User: The target is a DUF504 domain-containing protein from a Candidatus Woesearchaeota archaeon: MISIREMLNRIRFDNNLNKEEYMFFYEDRILKSKKSFKFRDIKDFNAFLTIKAGNKAFELPLHRIRKVTRNNKLIWERKNGLQKH

The starting binder is a nanobody, numbered sequentially along its chain: QVQLQESGGGLVQAGGSLRLSCAASEHTSSIAVVGWFRQAPGKEREFVAAIGWSSGYTYYADSVKGRFTISRDNAKRTQYLQMSSLKPEDTAVYYCAASESLAYYSRAGEYDYWGQGTQVTVSS

Where do they meet?

Advisor: The site includes the target's helical R12, F13, K19, E20, F39 and R40, its strand residues K43, D44 and K52, and a loop around N15. The binder's CDR1 meets K43, CDR2 reaches D44, R12 and F13, and CDR3 spans most of the site. All structures and effects here come from computational prediction, not measurement.

User: Taking this nanobody as the parent sequence, what does S55M+S101D do?

Advisor: It is predicted to impair binding severely. The binder's S55 in CDR2 hydrogen-bonds to the target's D44, and S101 in CDR3 to the target's R40 backbone. The variant has no reliable pose, but methionine lacks serine's hydroxyl, and aspartate may be repelled by a backbone carbonyl.

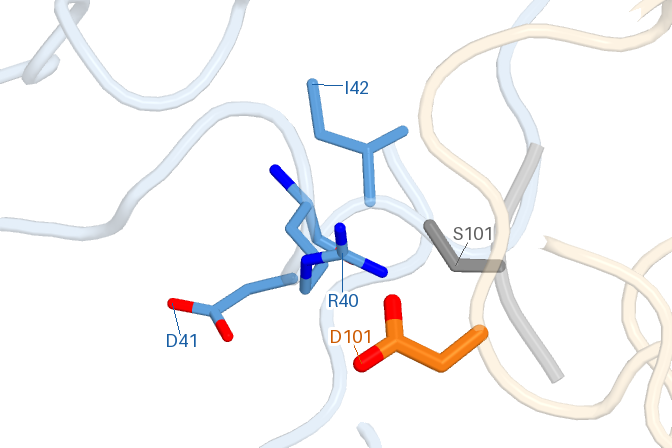
S101D overlaid on the parent's pose near R40, D41 and I42, with the old side chain gray, the new one orange and target residues blue. In every panel, a dashed line is a polar contact in that particular model; the text follows the consensus of the predictions, so the two can differ.

User: What about S55W+Y59R?

Advisor: Predicted affinity falls sharply, and the model cannot place the variant with confidence. The parent's Y59 in CDR2 lies against the target's R12 and F13 and hydrogen-bonds to R12. Arginine would bring like charges together, while tryptophan replaces the small hydroxyl group beside D44.

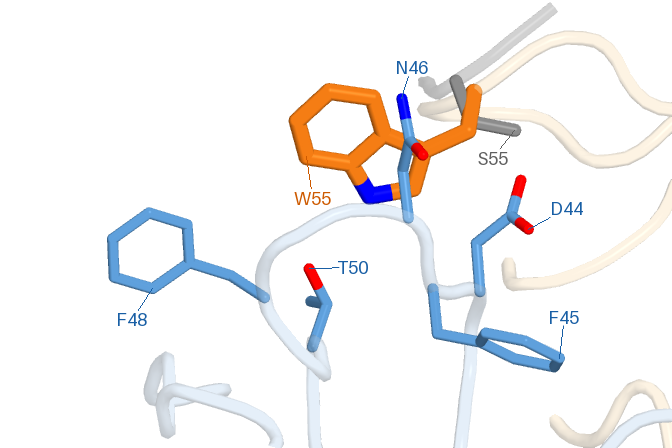
S55W with the target's D44, F45 and N46.

User: And A32L+Y104R?

Advisor: The pair is predicted to be highly damaging, leaving the pose uncertain. A32 in CDR1 touches the target's K43, where leucine may not fit. Y104 in CDR3 rests on the target's K19 and R40 and hydrogen-bonds to E20 and the K19 and E20 backbone. Arginine could pair with E20, but would have positive neighbours.

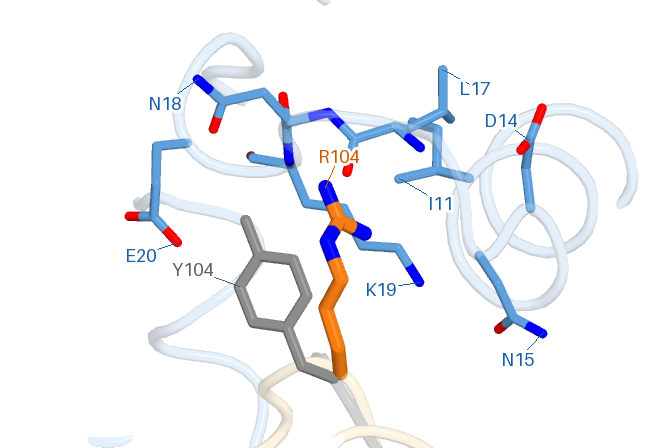
Y104R overlaid on the parent's pose near the target's N18, K19 and E20.

User: How does G56K+A103P fare?

Advisor: It is expected to be a far weaker binder, with no dependable pose. G56 in CDR2 makes no consistent contact, though it may help the loop turn. A103 in CDR3 touches the target's F39 and bonds to K19 through its backbone, which proline could distort.

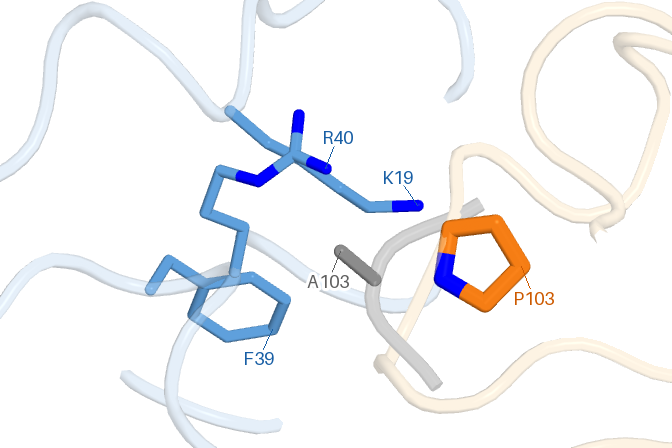
A103P with the target's K19, F39 and R40.

User: What happens with Y104W+Y105L?

Advisor: This is predicted to destabilize the complex greatly, and no clear pose emerges. Tryptophan lacks the hydroxyl that Y104 offers around the target's E20. Leucine removes the CDR3 ring lying on the target's R12 and F13. Either loss could matter.

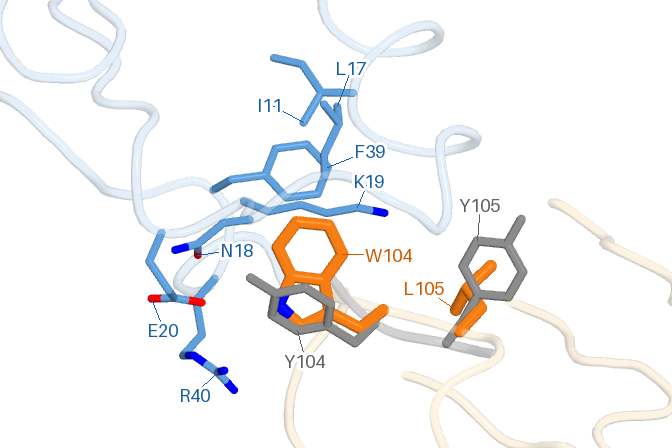
Y104W+Y105L overlaid on the parent's pose near the target's K19, E20 and R40.

User: And S54D+S106N?

Advisor: Predicted affinity falls. In CDR3, N106 hydrogen-bonds to the target's N15 just as serine does. In CDR2, however, the backbone bond from position 54 to the target's D44 gives way to a glancing contact, and the binder's Y105 loses its packing against R12. Those losses may explain the decline.

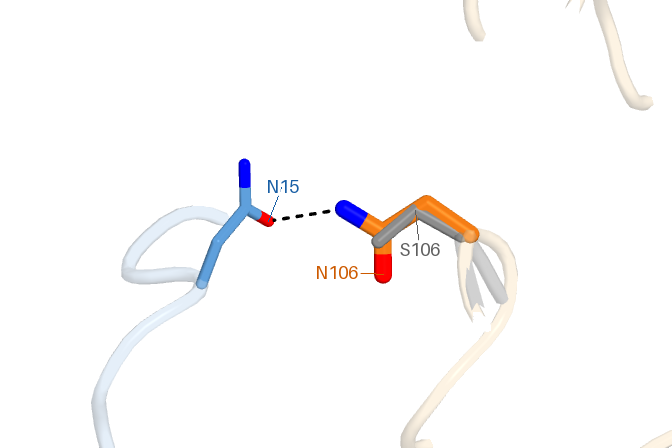
S106N with the target's N15.

User: What does Y59H+L102I do?

Advisor: It is predicted to impair binding markedly. H59 still lies on the target's R12 and F13 but loses the bond to R12. The parent's L102 in CDR3 nestles among the target's R12, F39, I42, K43 and D44; isoleucine loses I42 and adds a backbone bond to K43. Other hydrogen bonds shift, and the binder's E100 loses its salt bridge to K52, suggesting that CDR3 sits differently.

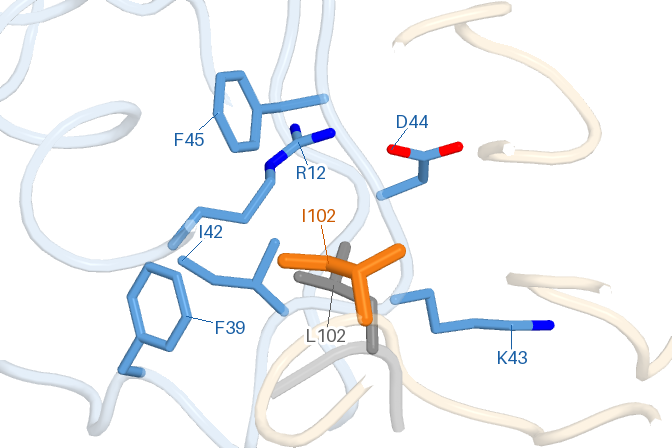
L102I with the target's R12, F39, I42 and K43.

User: How about S101M+E110Q?

Advisor: This variant is expected to be a much weaker binder, and its placement is unresolved. Both positions engage the target's R40. Methionine cannot replace S101's hydrogen bond, and neutral glutamine cannot form the salt bridge that E110 makes from CDR3.

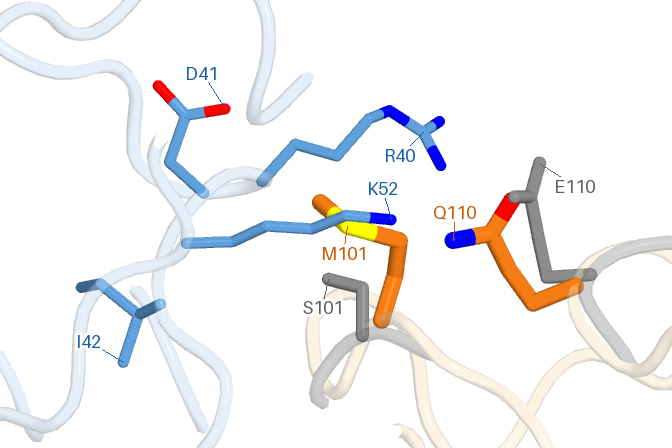
S101M+E110Q overlaid on the parent's pose near the target's R40, D41 and I42.

User: And I31H+L102W?

Advisor: Predicted affinity drops steeply, without a trustworthy pose. I31 in CDR1 only grazes the target's K43, whereas L102 is closely surrounded. Tryptophan may be too bulky there, though histidine's share is unknown.

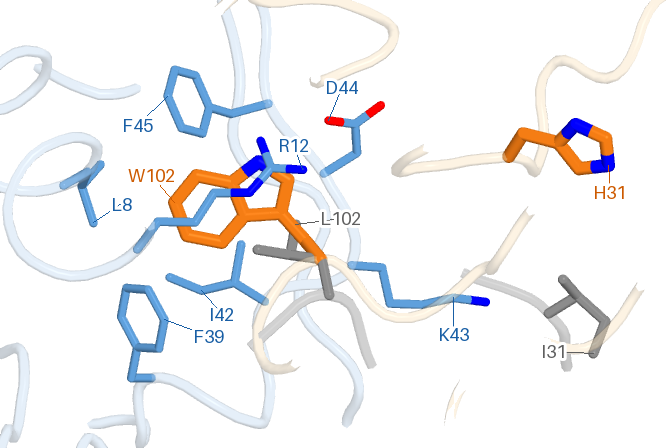
I31H+L102W with the target's R12, F39, I42 and K43.

User: What comes of S101R+L102I?

Advisor: It is predicted to be very damaging, with no settled pose. Arginine replaces the serine bonded to the target's R40 backbone, adding positive charge near R40 and K43. Isoleucine, which branches closer to the backbone than leucine, may also fit less well.

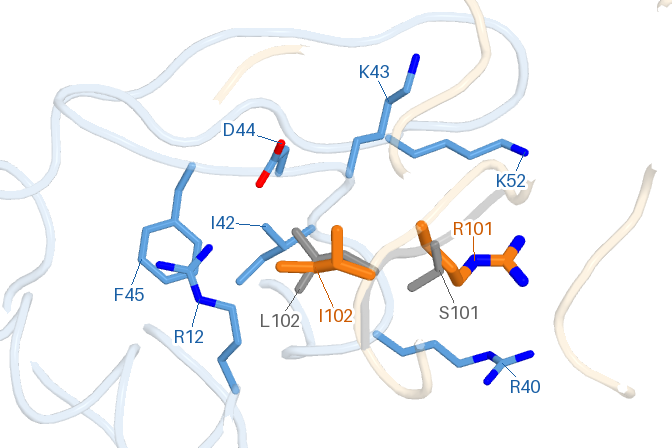
S101R+L102I with the target's R40, I42, K43 and K52.

User: And S54G+Y57F?

Advisor: The pair is predicted to destabilize the complex substantially. F57 in CDR2 keeps tyrosine's contacts with the target's R12 and F13, but G54 loses the backbone bond to D44. The binder's Y59 also loses its bond to R12 and L102 leaves F39, although Y104 gains contacts. Glycine may loosen the loop.

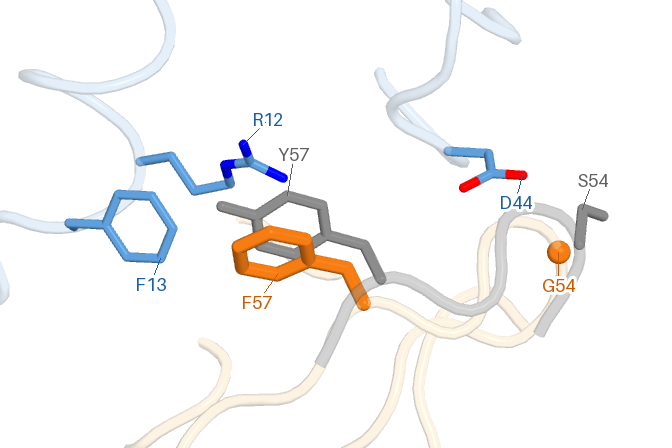
S54G+Y57F with the target's R12, F13 and D44.

User: What about Y59R+A103E?

Advisor: Predicted affinity falls a long way, and the pose is indeterminate. Arginine again faces the target's R12. Glutamate puts a longer, charged group where alanine touches the target's hydrophobic F39, close to the acidic E20. Both are plausible liabilities.

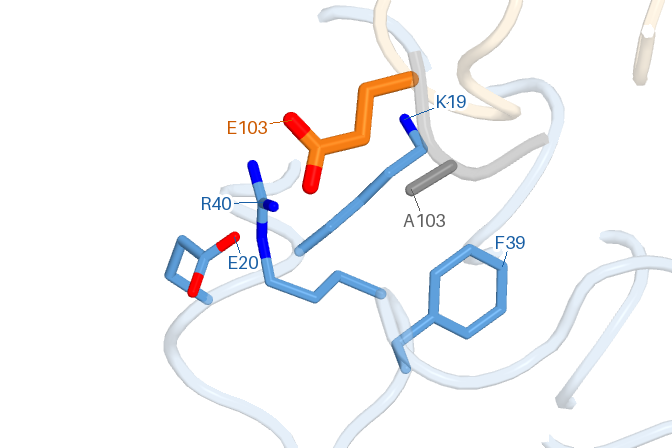
A103E with the target's K19, E20, F39 and R40.

User: How does Y57W+Y105F fare?

Advisor: It is predicted to improve binding and becomes the parent sequence. Both new rings keep the contacts with the target's R12 and F13. The binder's Y59 leaves R12 and hydrogen-bonds to N15, while S54 gains packing against D44 and L102 loses it. A broader ring at 57 and a less polar one at 105 may cover this patch better, but their contributions cannot be separated.

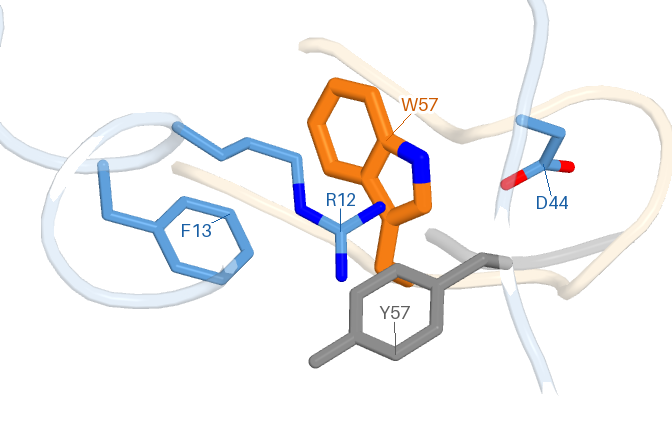
Y57W with the target's R12, F13 and D44.

User: What does W57F+Y59L do to that parent?

Advisor: It is predicted to impair binding heavily, and no convincing pose remains. Phenylalanine offers the target's R12 and F13 less surface than tryptophan. Leucine has neither Y59's ring for F13 nor its hydroxyl for N15.

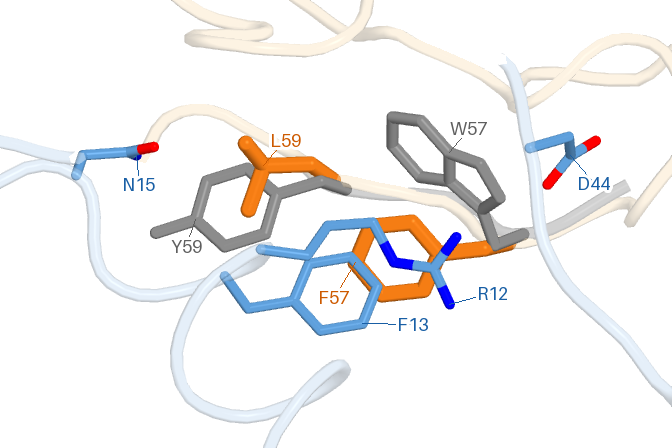
W57F+Y59L overlaid on the parent's pose near the target's R12, F13 and N15.

User: And L102I+E110Y?

Advisor: The variant is expected to be a weaker binder. I102 gains the target's I42 and F45 but leaves R12. Y110 finds no lasting partner, so the salt bridge to R40 goes, as does Y104's packing on R40. A bond gained between the binder's R107 and the N15 backbone apparently does not compensate.

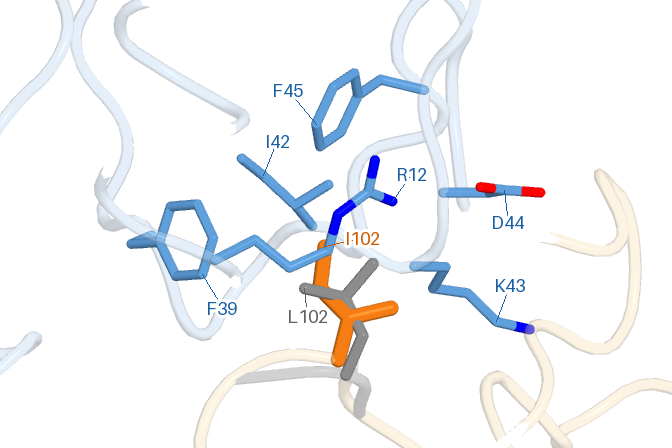
L102I with the target's R12, F39, I42 and F45.

User: What happens with S54Y+Y59N?

Advisor: Predicted affinity falls considerably. Y54 still contacts the target's D44 and N59 still touches F13, but the bond to N15 disappears, perhaps because asparagine is too short. The binder's S29 in CDR1 loses its backbone bond to K43, while E100 gains one. These contacts only partly explain so large a drop.

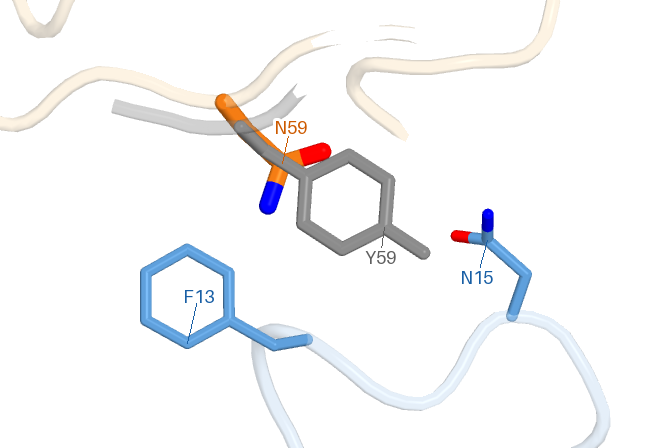
Y59N with the target's F13 and N15.

User: How about S54D+L102F?

Advisor: This pair is predicted to be advantageous and is carried forward as the parent sequence. F102 keeps the target's R12, F39 and K43 and adds I42 and F45, suggesting a fuller fit. D54 forms a salt bridge with K43, despite lying near the like-charged D44. The binder's I31 and E100 gain backbone bonds to K43 and K52, respectively. S54D also appears in the unfavorable S54D+S106N, so its value may depend on context, and neither substitution earns sole credit.

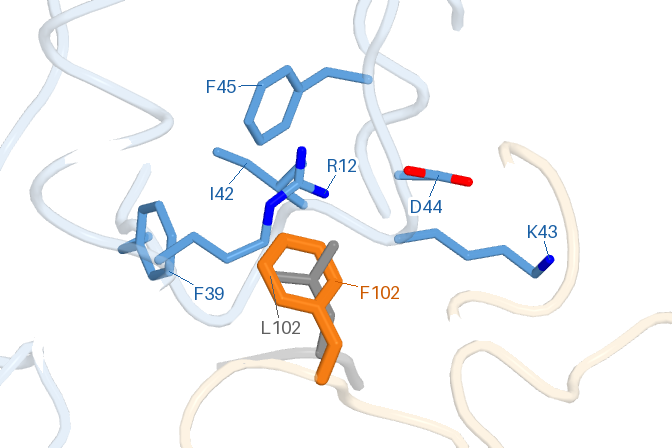
L102F with the target's R12, F39, I42, K43 and F45.

User: And Y59I+F105E?

Advisor: It is predicted to destabilize the complex severely, with no credible pose. Both rings leave the target's F13, and isoleucine cannot hydrogen-bond to N15. Glutamate might attract R12, but would probably cover this patch poorly.

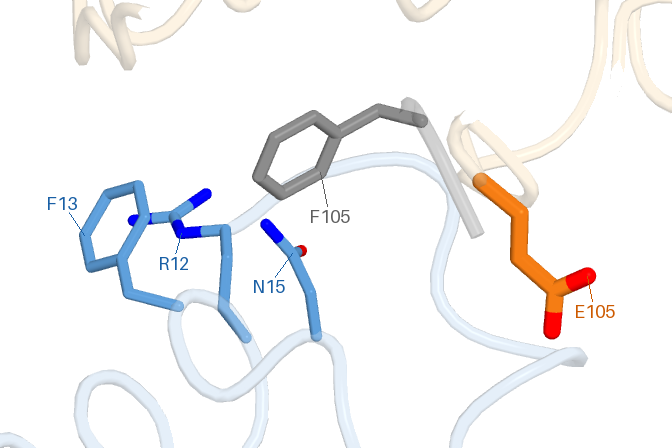
F105E overlaid on the parent's pose near the target's R12, F13 and N15.

User: What does S29G+F102I do?

Advisor: It is expected to be a far weaker binder. G29 retains the backbone bond to the target's K43. I102 holds F39, I42 and F45 but loses R12 and K43, and the binder's I31 loses its bond to K43. The smaller side chain probably underfills the site, though glycine's flexibility may contribute.

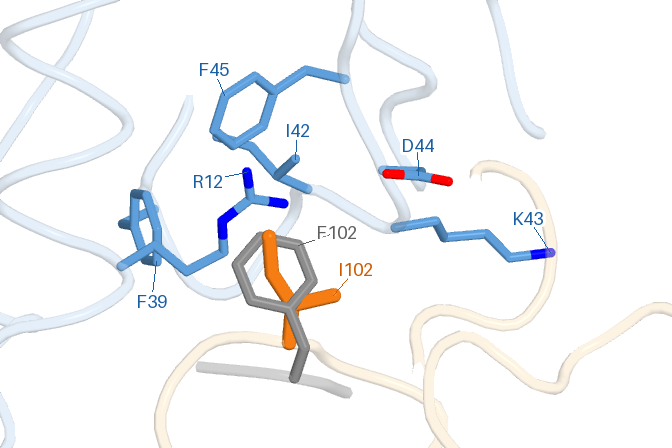
F102I with the target's R12, F39, I42, K43 and F45.

User: Which design comes out best overall?

Advisor: The one carrying S54D+Y57W+L102F+Y105F. It has a confidently modelled interface and is predicted to bind far better than the starting nanobody.

Its sequence is: QVQLQESGGGLVQAGGSLRLSCAASEHTSSIAVVGWFRQAPGKEREFVAAIGWDSGWTYYADSVKGRFTISRDNAKRTQYLQMSSLKPEDTAVYYCAASESFAYFSRAGEYDYWGQGTQVTVSS

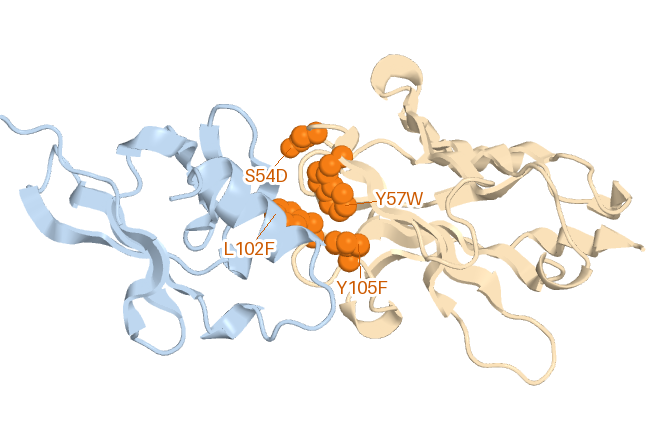
The final complex, with the target pale blue, the binder pale orange and the side chains that differ from the start as orange spheres.

User: What does this target want from a binder?

Advisor: The predictions favor aromatic side chains at the centre: the binder's F102 among the target's R12, F39, I42, K43 and F45, W57 and F105 over R12 and F13, and Y59 between F13 and N15. Y104 adds a ring and a hydroxyl around K19 and E20, with a small alanine at 103 beside F39.

Around that core, they favor acidic D54 and E110 opposite the target's K43 and R40, a small hydroxyl at 55 for D44, serine at 101, and CDR1 backbone bonds to K43.

They disfavor variants that replace Y59, put isoleucine or tryptophan at 102, remove the ring at 105 or the charge at 110, or add positive charge near this largely basic surface. Because the substitutions all come in pairs, each preference for a single position remains an inference.